Mutating a minibinder against the universal stress protein UspA

Let's begin with a tyrosine. It sits on a helix of our target, the universal stress protein UspA from Halobacteria, with glutamates for neighbours and a valine-rich strand close by. Against this surface we place a minibinder of 77 residues.

Here is the target: MVDNVLVPVDDSPQASAALEYALEEFPEASITALHVIELPEGYWMAFVNSEDDFPGYEKAHSRANALLEDAVEQVSDTDRDIETAVKTGKPAREIVEHAVENGFDQIVIGSHGRKRAGRLLFGSVSESVVRTAPMTVVVVHDA

And here is the starting binder: MHFAALLDAVIAEARRLYRAGEPQDEVELIDDDGERVTVRLMEDPDPDPDEPELRRWFVFERRGRLVWIPAALIRQR

The two are predicted to dock like this:
Amino acid sequence: MVDNVLVPVDDSPQASAALEYALEEFPEASITALHVIELPEGYWMAFVNSEDDFPGYEKAHSRANALLEDAVEQVSDTDRDIETAVKTGKPAREIVEHAVENGFDQIVIGSHGRKRAGRLLFGSVSESVVRTAPMTVVVVHDA
Amino acid sequence: MHFAALLDAVIAEARRLYRAGEPQDEVELIDDDGERVTVRLMEDPDPDPDEPELRRWFVFERRGRLVWIPAALIRQR
């Protein structure tokens, strides 16, 4: 039984397609749209107290919330509340960790890659999520 | 058919094949709507030797989307 669905969201059209898929296929489930603020390589090697103490965090967080609000509005069903979450770190790692820690049953993720029978040929984030997630993953790709 | 029901049917069939030890590249089942669903066993070419089921998936397509079910979900805890 699928009760909780996690949908990673960036500013790509695949993210909107993934959210639409989740709303359509899981009408009874709780849907959470997650955006991961990606830090440049090496940035989080600096002396910081926490993820939310790095320079520019408030601005990055505001942009992440605006991105999530826009994505939700594009697919909005006035009878469904879509929860949102923001994490900071490496996207695939944060997606899987969030899904595990919060007991999500399924991840629905957009991909820029081409589907290919017999092989894993996706975008790097979706491939990493498929390879490491312990729950079912639906990959929504370009037509 | 409701997606959750389809997932249950795919998982049940995957468990049957897994226990029987009969490897097949594809298995077909018919959903409640009479639609054909093809399920493929996919393996990572570089599997984790300690947890081989984490690198194996049962994969099917629904409405143009690929659904990846880790083999670990097929094994009972």
């Amino acid at each position: 039984m699928v009760d909780n669905v996690l949908v990673p969201v960036d500013d790509s059209p695949q993210a909107s397609a993934a959210l639409e898929y989740a709303l359509e296929e899981f009408p009874e489930a709780s849907i959470t749209a997650l955006h991961v603020i990606e830090l440049p390589e090496g940035y989080w090697m600096a002396f910081v107290n926490s993820e939310d103490d790095f320079p520019g965090y408030e601005k990055a967080h505001s942009r992440a919330n605006a991105l999530l609000e826009d994505a939700v509005e594009q697919v909005s069903d006035t009878d469904r509340d879509i929860e949102t979450a923001v994490k900071t770190g490496k996207p695939a790692r944060e997606i899987v960790e969030h899904a595990v820690e919060n007991g999500f049953d399924q991840i629905v993720i957009g991909s820029h890659g081409r589907k290919r029978a017999g092989r894993l040929l996706f975008g790097s984030v979706s491939e990493s999520v498929v390879r490491t997630a312990p729950m079912t993953v639906v990959v929504v790709h370009d037509a | 058919m409701h997606f959750a029901a389809l997932l249950d049917a795919v998982i049940a069939e995957a468990r049957r094949l897994y226990r029987a030890g009969e490897p097949q590249d594809e298995v077909e089942l018919i959903d409640d709507d009479g639609e054909r669903v093809t399920v493929r066993l996919m393996e990572d070419p570089d599997p984790d030797p300690d947890e081989p089921e984490l690198r194996r998936w049962f994969v099917f397509e629904r409405r143009g989307r690929l659904v990846w079910i880790p083999a670990a979900l097929i094994r009972q805890r």

Every structure and outcome here reflects how a prediction model sees the interface, and none comes from the lab.

At the start, the binder's fourth strand pairs with that target strand, through backbone hydrogen bonds from L66 to the target's V139 and from W68 to its V137. Mutations are always in the binder, and each design is built on and compared with the best so far, the incumbent.

We start in the first helix with F3D, and predicted binding is greatly reduced. The phenylalanine rests against the target's E25, F26 and V138, whereas the aspartate design cannot be placed reliably. Presumably a small anion is a poor fit among nonpolar side chains and a glutamate. We keep the starting design.

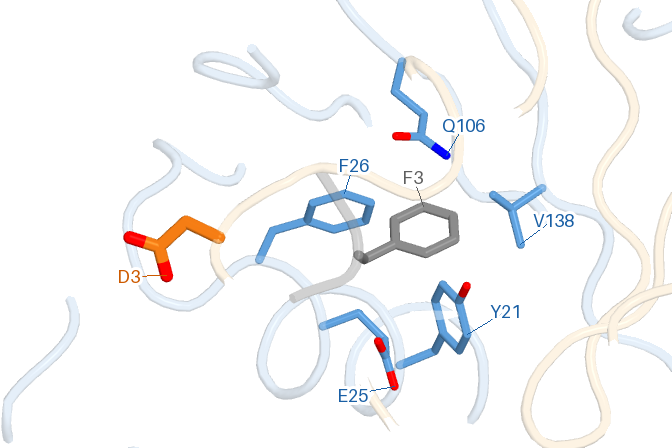
F3D, laid onto the earlier pose near the target's E25, F26 and V138, with the old side chain gray, the new one orange and target residues blue. Dashes in these pictures mark polar contacts in a single prediction; the description keeps to bonds found in a majority of the models.

R65V, on the fourth strand, is strongly favored by the calculation. Valine touches the same target residues as arginine: Y21, V138 and V140. The likely difference is that a compact, uncharged side chain suits this hydrophobic patch better than a long, charged one. This becomes the incumbent.

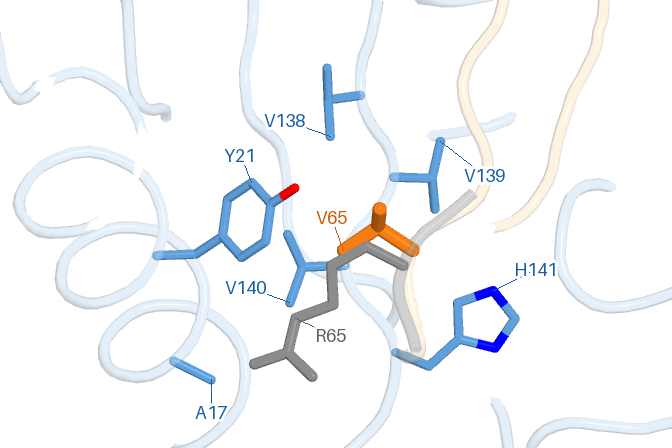
R65V beside the target's Y21, V138 and V140.

Back in the first helix, F3M greatly improves predicted binding. Methionine keeps the target's Y21, E25 and F26, lets go of V138, and adds a hydrogen bond between its backbone and that of E25. The binder's H2 and L7 now reach the target's E25 and F26, respectively, although its V65 loses V138. Perhaps the flexible side chain lets the helix settle closer. We carry F3M forward.

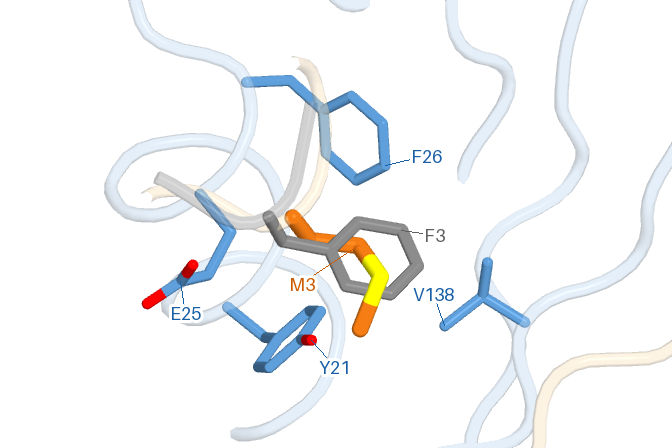
F3M among the target's Y21, E25, F26 and V138.

Now take L7H with V65T: predicted binding is reduced. In the first helix, leucine lies against the target's F26, Q106 and T136; histidine hydrogen-bonds to the latter two but leaves F26. Threonine keeps the target's Y21 and V140 and adds V138. Both positions become more polar, and this pair alone cannot tell us which is responsible.

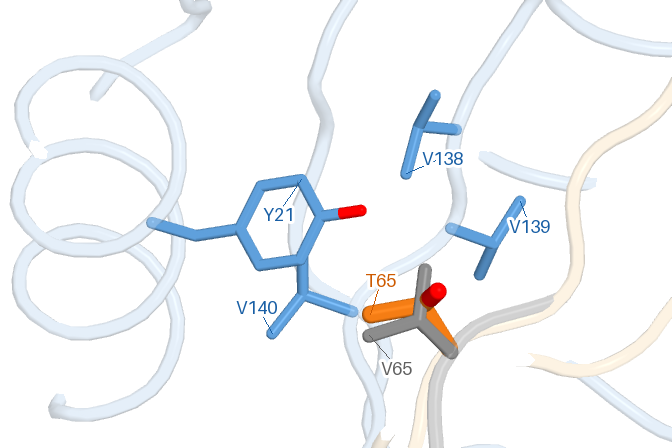
V65T near the target's Y21, V138 and V140.

W68Y together with L73M leaves predicted binding unchanged. Tryptophan covers the target's L120, F122 and V130, while tyrosine touches V130 and V139 and preserves the strand pairing. In the following loop, methionine meets the target's M135 just as leucine does. The incumbent stays.

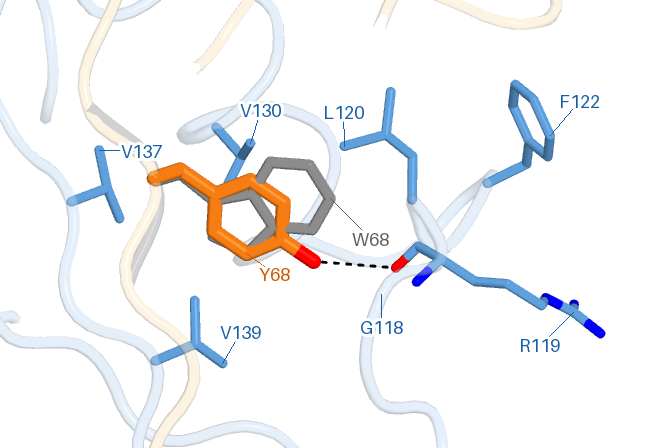
W68Y with the target's L120, F122, V130 and V139.

The calculation strongly disfavors M3V combined with W68Q. No dependable bound arrangement emerges, so we have no new contacts to read. Shortening the side chain by the target's F26 could hurt, as could putting a polar amide by its L120 and V130, but we cannot separate them.

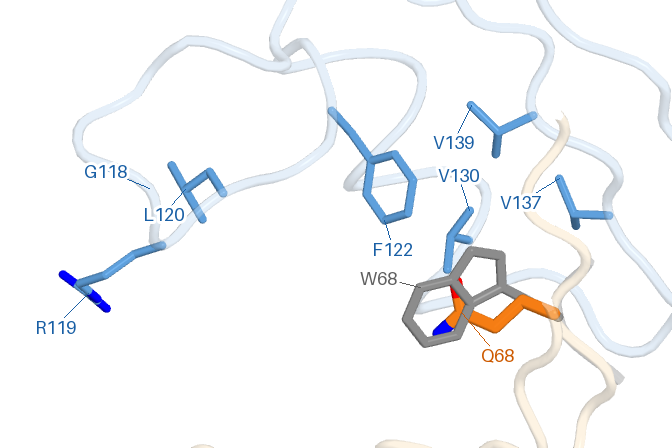
W68Q and the target's L120, F122 and V130.

At the same positions, M3D with W68F is predicted to be harmful. Aspartate hydrogen-bonds to the target's Y21, but loses F26 and brings its negative charge close to E25. Phenylalanine keeps the strand pairing and lies against the target's L120, L121, V130 and V139. Given F3D, I suspect the aspartate, though it is not isolated here.

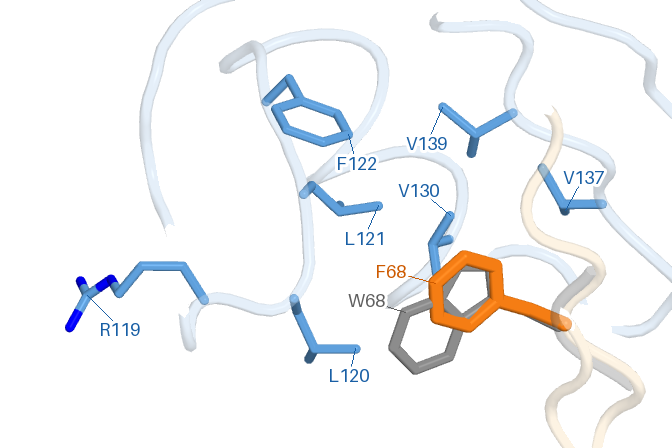
W68F among the target's L120, L121, V130 and V139.

L66Q, on the fourth strand, is predicted to be harmless. The side chain trades contact with the target's K115 for a hydrogen bond to H141, while the backbone still pairs with V139. That backbone bond may be what matters here. With nothing gained, leucine stays.

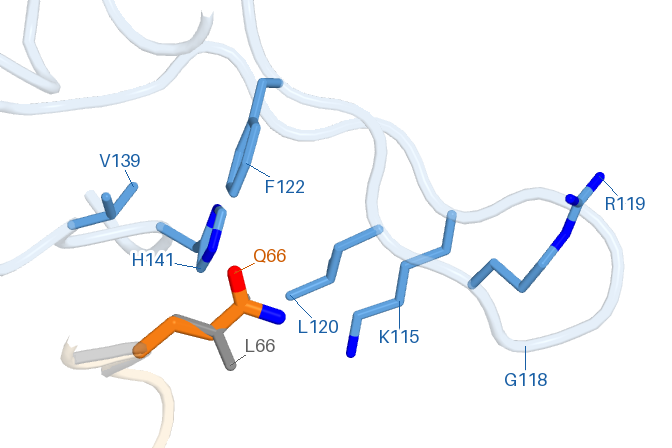
L66Q near the target's K115, V139 and H141.

Next come two loop mutations, L54P and R75E, and predicted binding is improved. Neither position holds a lasting contact with the target, before or after. Elsewhere, the binder's W57 gains the target's L120, and its L7 loses F26. Loop stiffness or overall charge might contribute, but the contacts do not explain the result. Both mutations enter the incumbent.

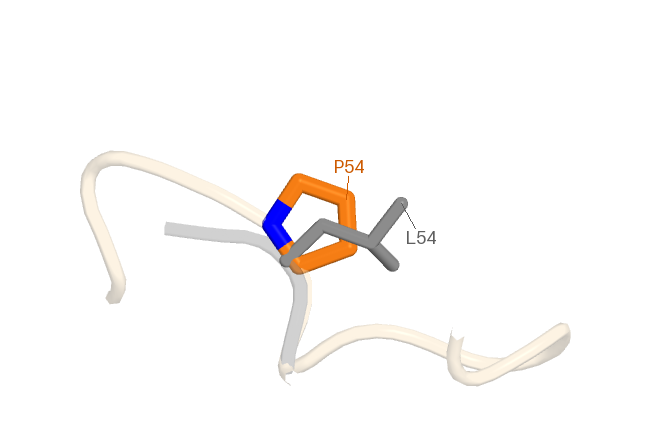
L54P, with no target residue near enough to draw.

With P45A, in a loop, predicted binding is unchanged. Proline touches the target's L120 and alanine does not; the binder's W57 loses L120 too. Those contacts appear dispensable, but the incumbent keeps its proline.

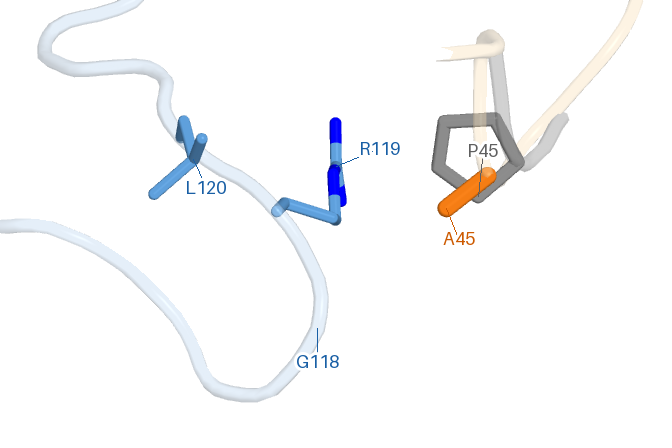
P45A beside the target's G118, R119 and L120.

The calculation is indifferent to R55A paired with L73R. Alanine gives up the loop arginine's hydrogen bonds to the target backbone at R131 and A133. The new arginine at 73 only grazes the area around the target's M135, where leucine sits against it. These losses carry no evident net cost, and we adopt neither mutation.

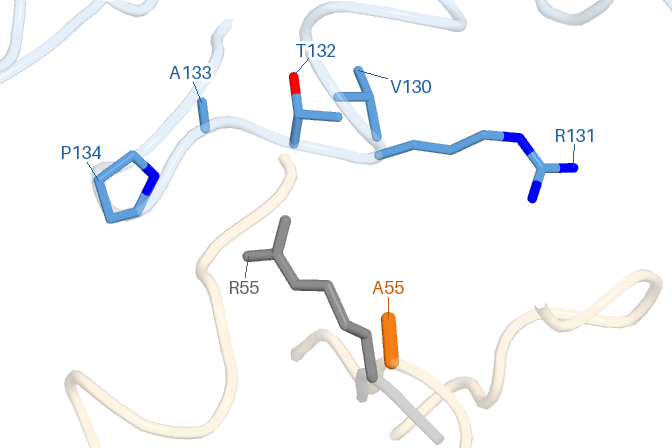
R55A near the target's R131, A133 and P134.

M42D with D46W reduces predicted binding. Position 42, on the second strand, has no persistent target contact in either form. The loop tryptophan keeps a backbone hydrogen bond to the target's R131 and adds packing against E127 and R131. However, the binder's H2, P45 and R55 each lose an interaction. A larger footprint at one position guarantees nothing overall.

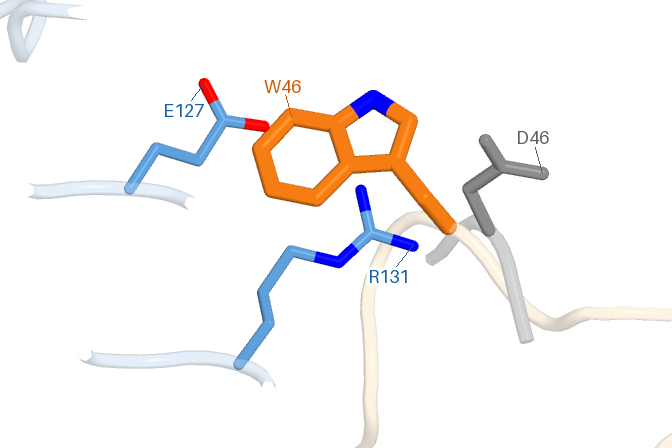
D46W beside the target's E127 and R131.

Combine M42D with R55D, and the design is disfavored by the calculation. Position 42 again stays clear, while aspartate at 55 loses the arginine's hydrogen bonds and only brushes the target's R131. The design with alanine there loses those bonds without penalty, so they are an unlikely explanation. M42D, shared with the previous design, is a suspect, although an unproven one.

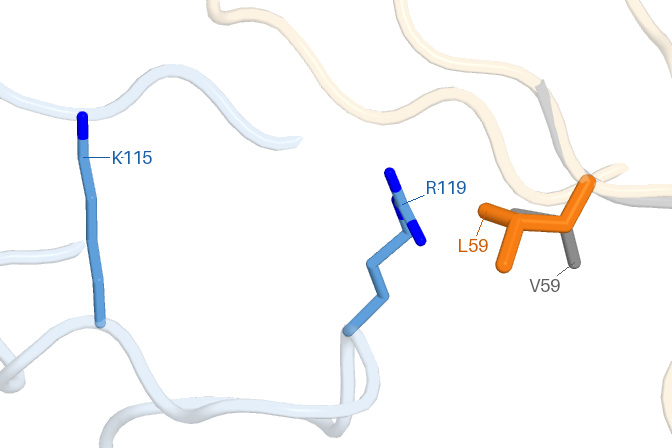
V59L, a separate design, near the target's K115 and R119.

That separate design, V59L on the third strand, comes just before the M42D and R55D pair in the series, and it leaves predicted binding unchanged. Neither valine nor leucine engages the target steadily, and the binder's W57 slips off the target's L120 without apparent cost. The double-aspartate design therefore faces the same incumbent, and neither replaces it.

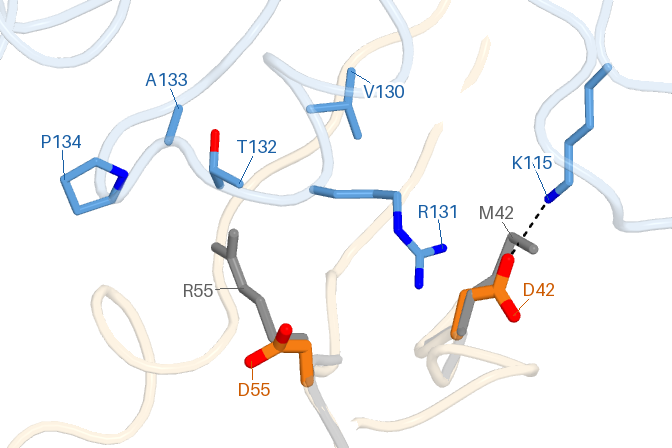
R55D and M42D, with the target's K115, R131 and A133.

R40D, on the second strand, is predicted to be harmless. Neither side chain stays in touch with the target, which probably explains why the charge can be reversed. We retain arginine.

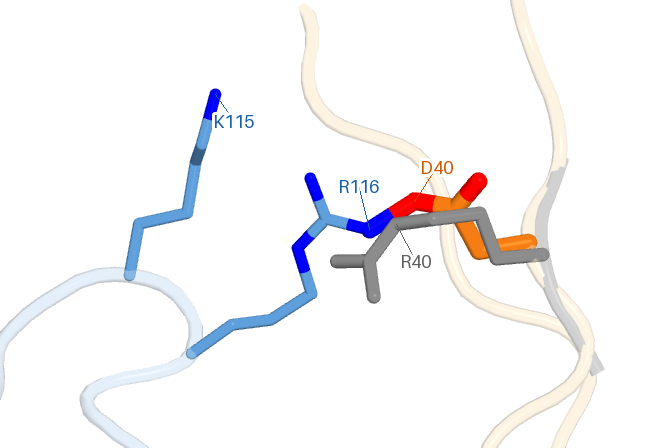
R40D near the target's K115 and R116.

V65T on its own leaves predicted binding unchanged. Threonine, similar in shape to valine, meets the same target residues, Y21 and V140. This points to L7H as the likely liability in the earlier pair, though the incumbent has changed since. Valine stays.

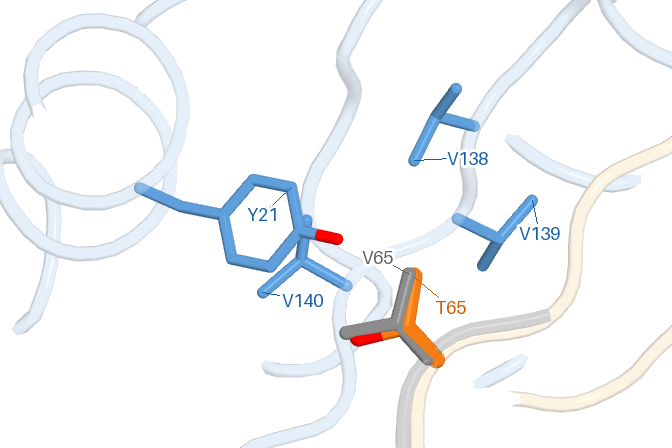
V65T with the target's Y21, V138 and V140.

G64H, in the loop before the fourth strand, is neither favored nor disfavored by the calculation. Glycine hardly reaches the target, whereas histidine pairs backbone to backbone with its H141 and touches A143. The binder's H2 meanwhile loses its hydrogen bond to the target's E24. The incumbent holds.

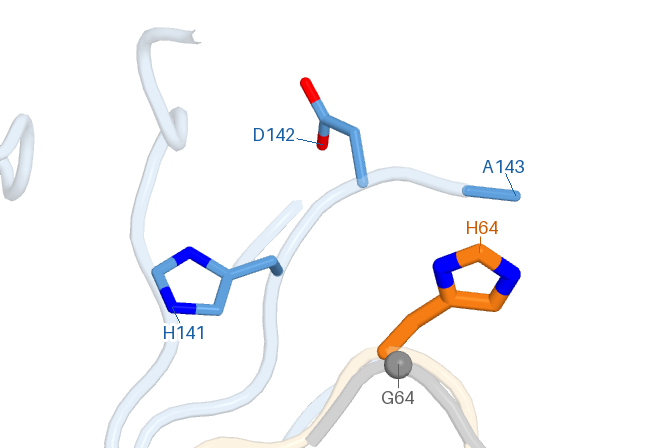
G64H beside the target's H141, D142 and A143.

Near the binder's amino terminus, H2R is predicted to be harmless. Arginine keeps the hydrogen bond to the target's E24 backbone and the contact with E25, losing only P27. With no advantage, it is set aside.

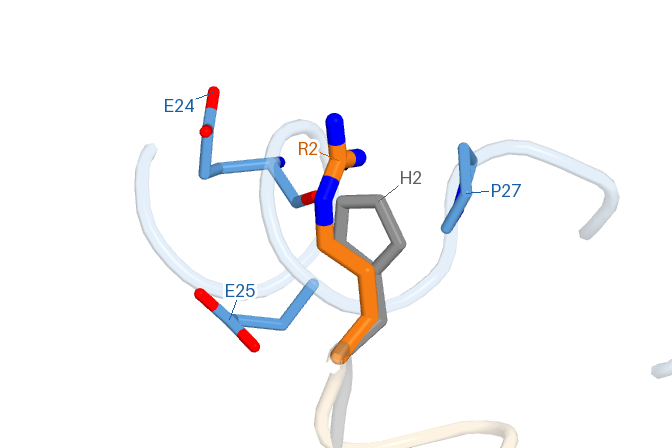
H2R near the target's E24, E25 and P27.

The best design overall carries F3M, L54P, R65V and R75E. Its interface is confidently modelled, and its predicted binding is greatly improved over the start.

Here is its sequence: MHMAALLDAVIAEARRLYRAGEPQDEVELIDDDGERVTVRLMEDPDPDPDEPEPRRWFVFERRGVLVWIPAALIEQR

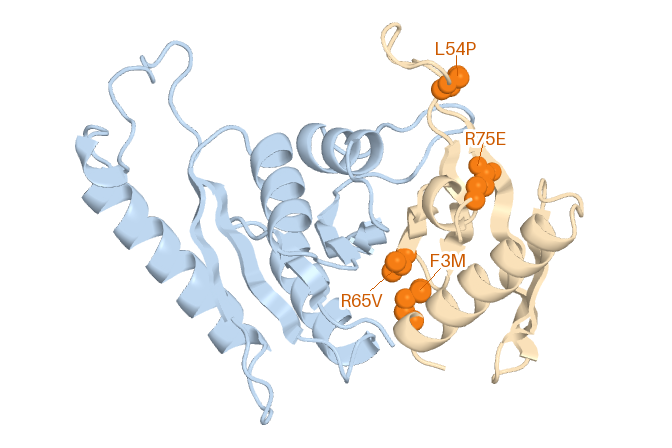
The whole final complex, with the target pale blue, the binder pale orange and side chains that differ from the start as orange spheres.

So what does this target want? The predictions favor a binder strand paired with the target's V137 and V139 through binder positions 68 and 66, with nonpolar packing around it. At binder position 65 they favor a compact, uncharged side chain, valine or threonine, against the target's Y21 and V140. At binder position 3 they prefer methionine to phenylalanine, beside the target's Y21, E25 and F26. An aromatic ring seems to suit binder position 68, and leucine is the safer choice at 7. Proline at 54 and glutamate at 75 are favored as a pair, for reasons the contacts leave open.

The predictions argue against aspartate at binder position 3 and arginine at 65. More tentatively, since these are seen only in pairs, they argue against histidine at 7, aspartate at 42, and valine at 3 with glutamine at 68. Extra hydrogen bonds at the rim, around the target's H141, bring no predicted gain.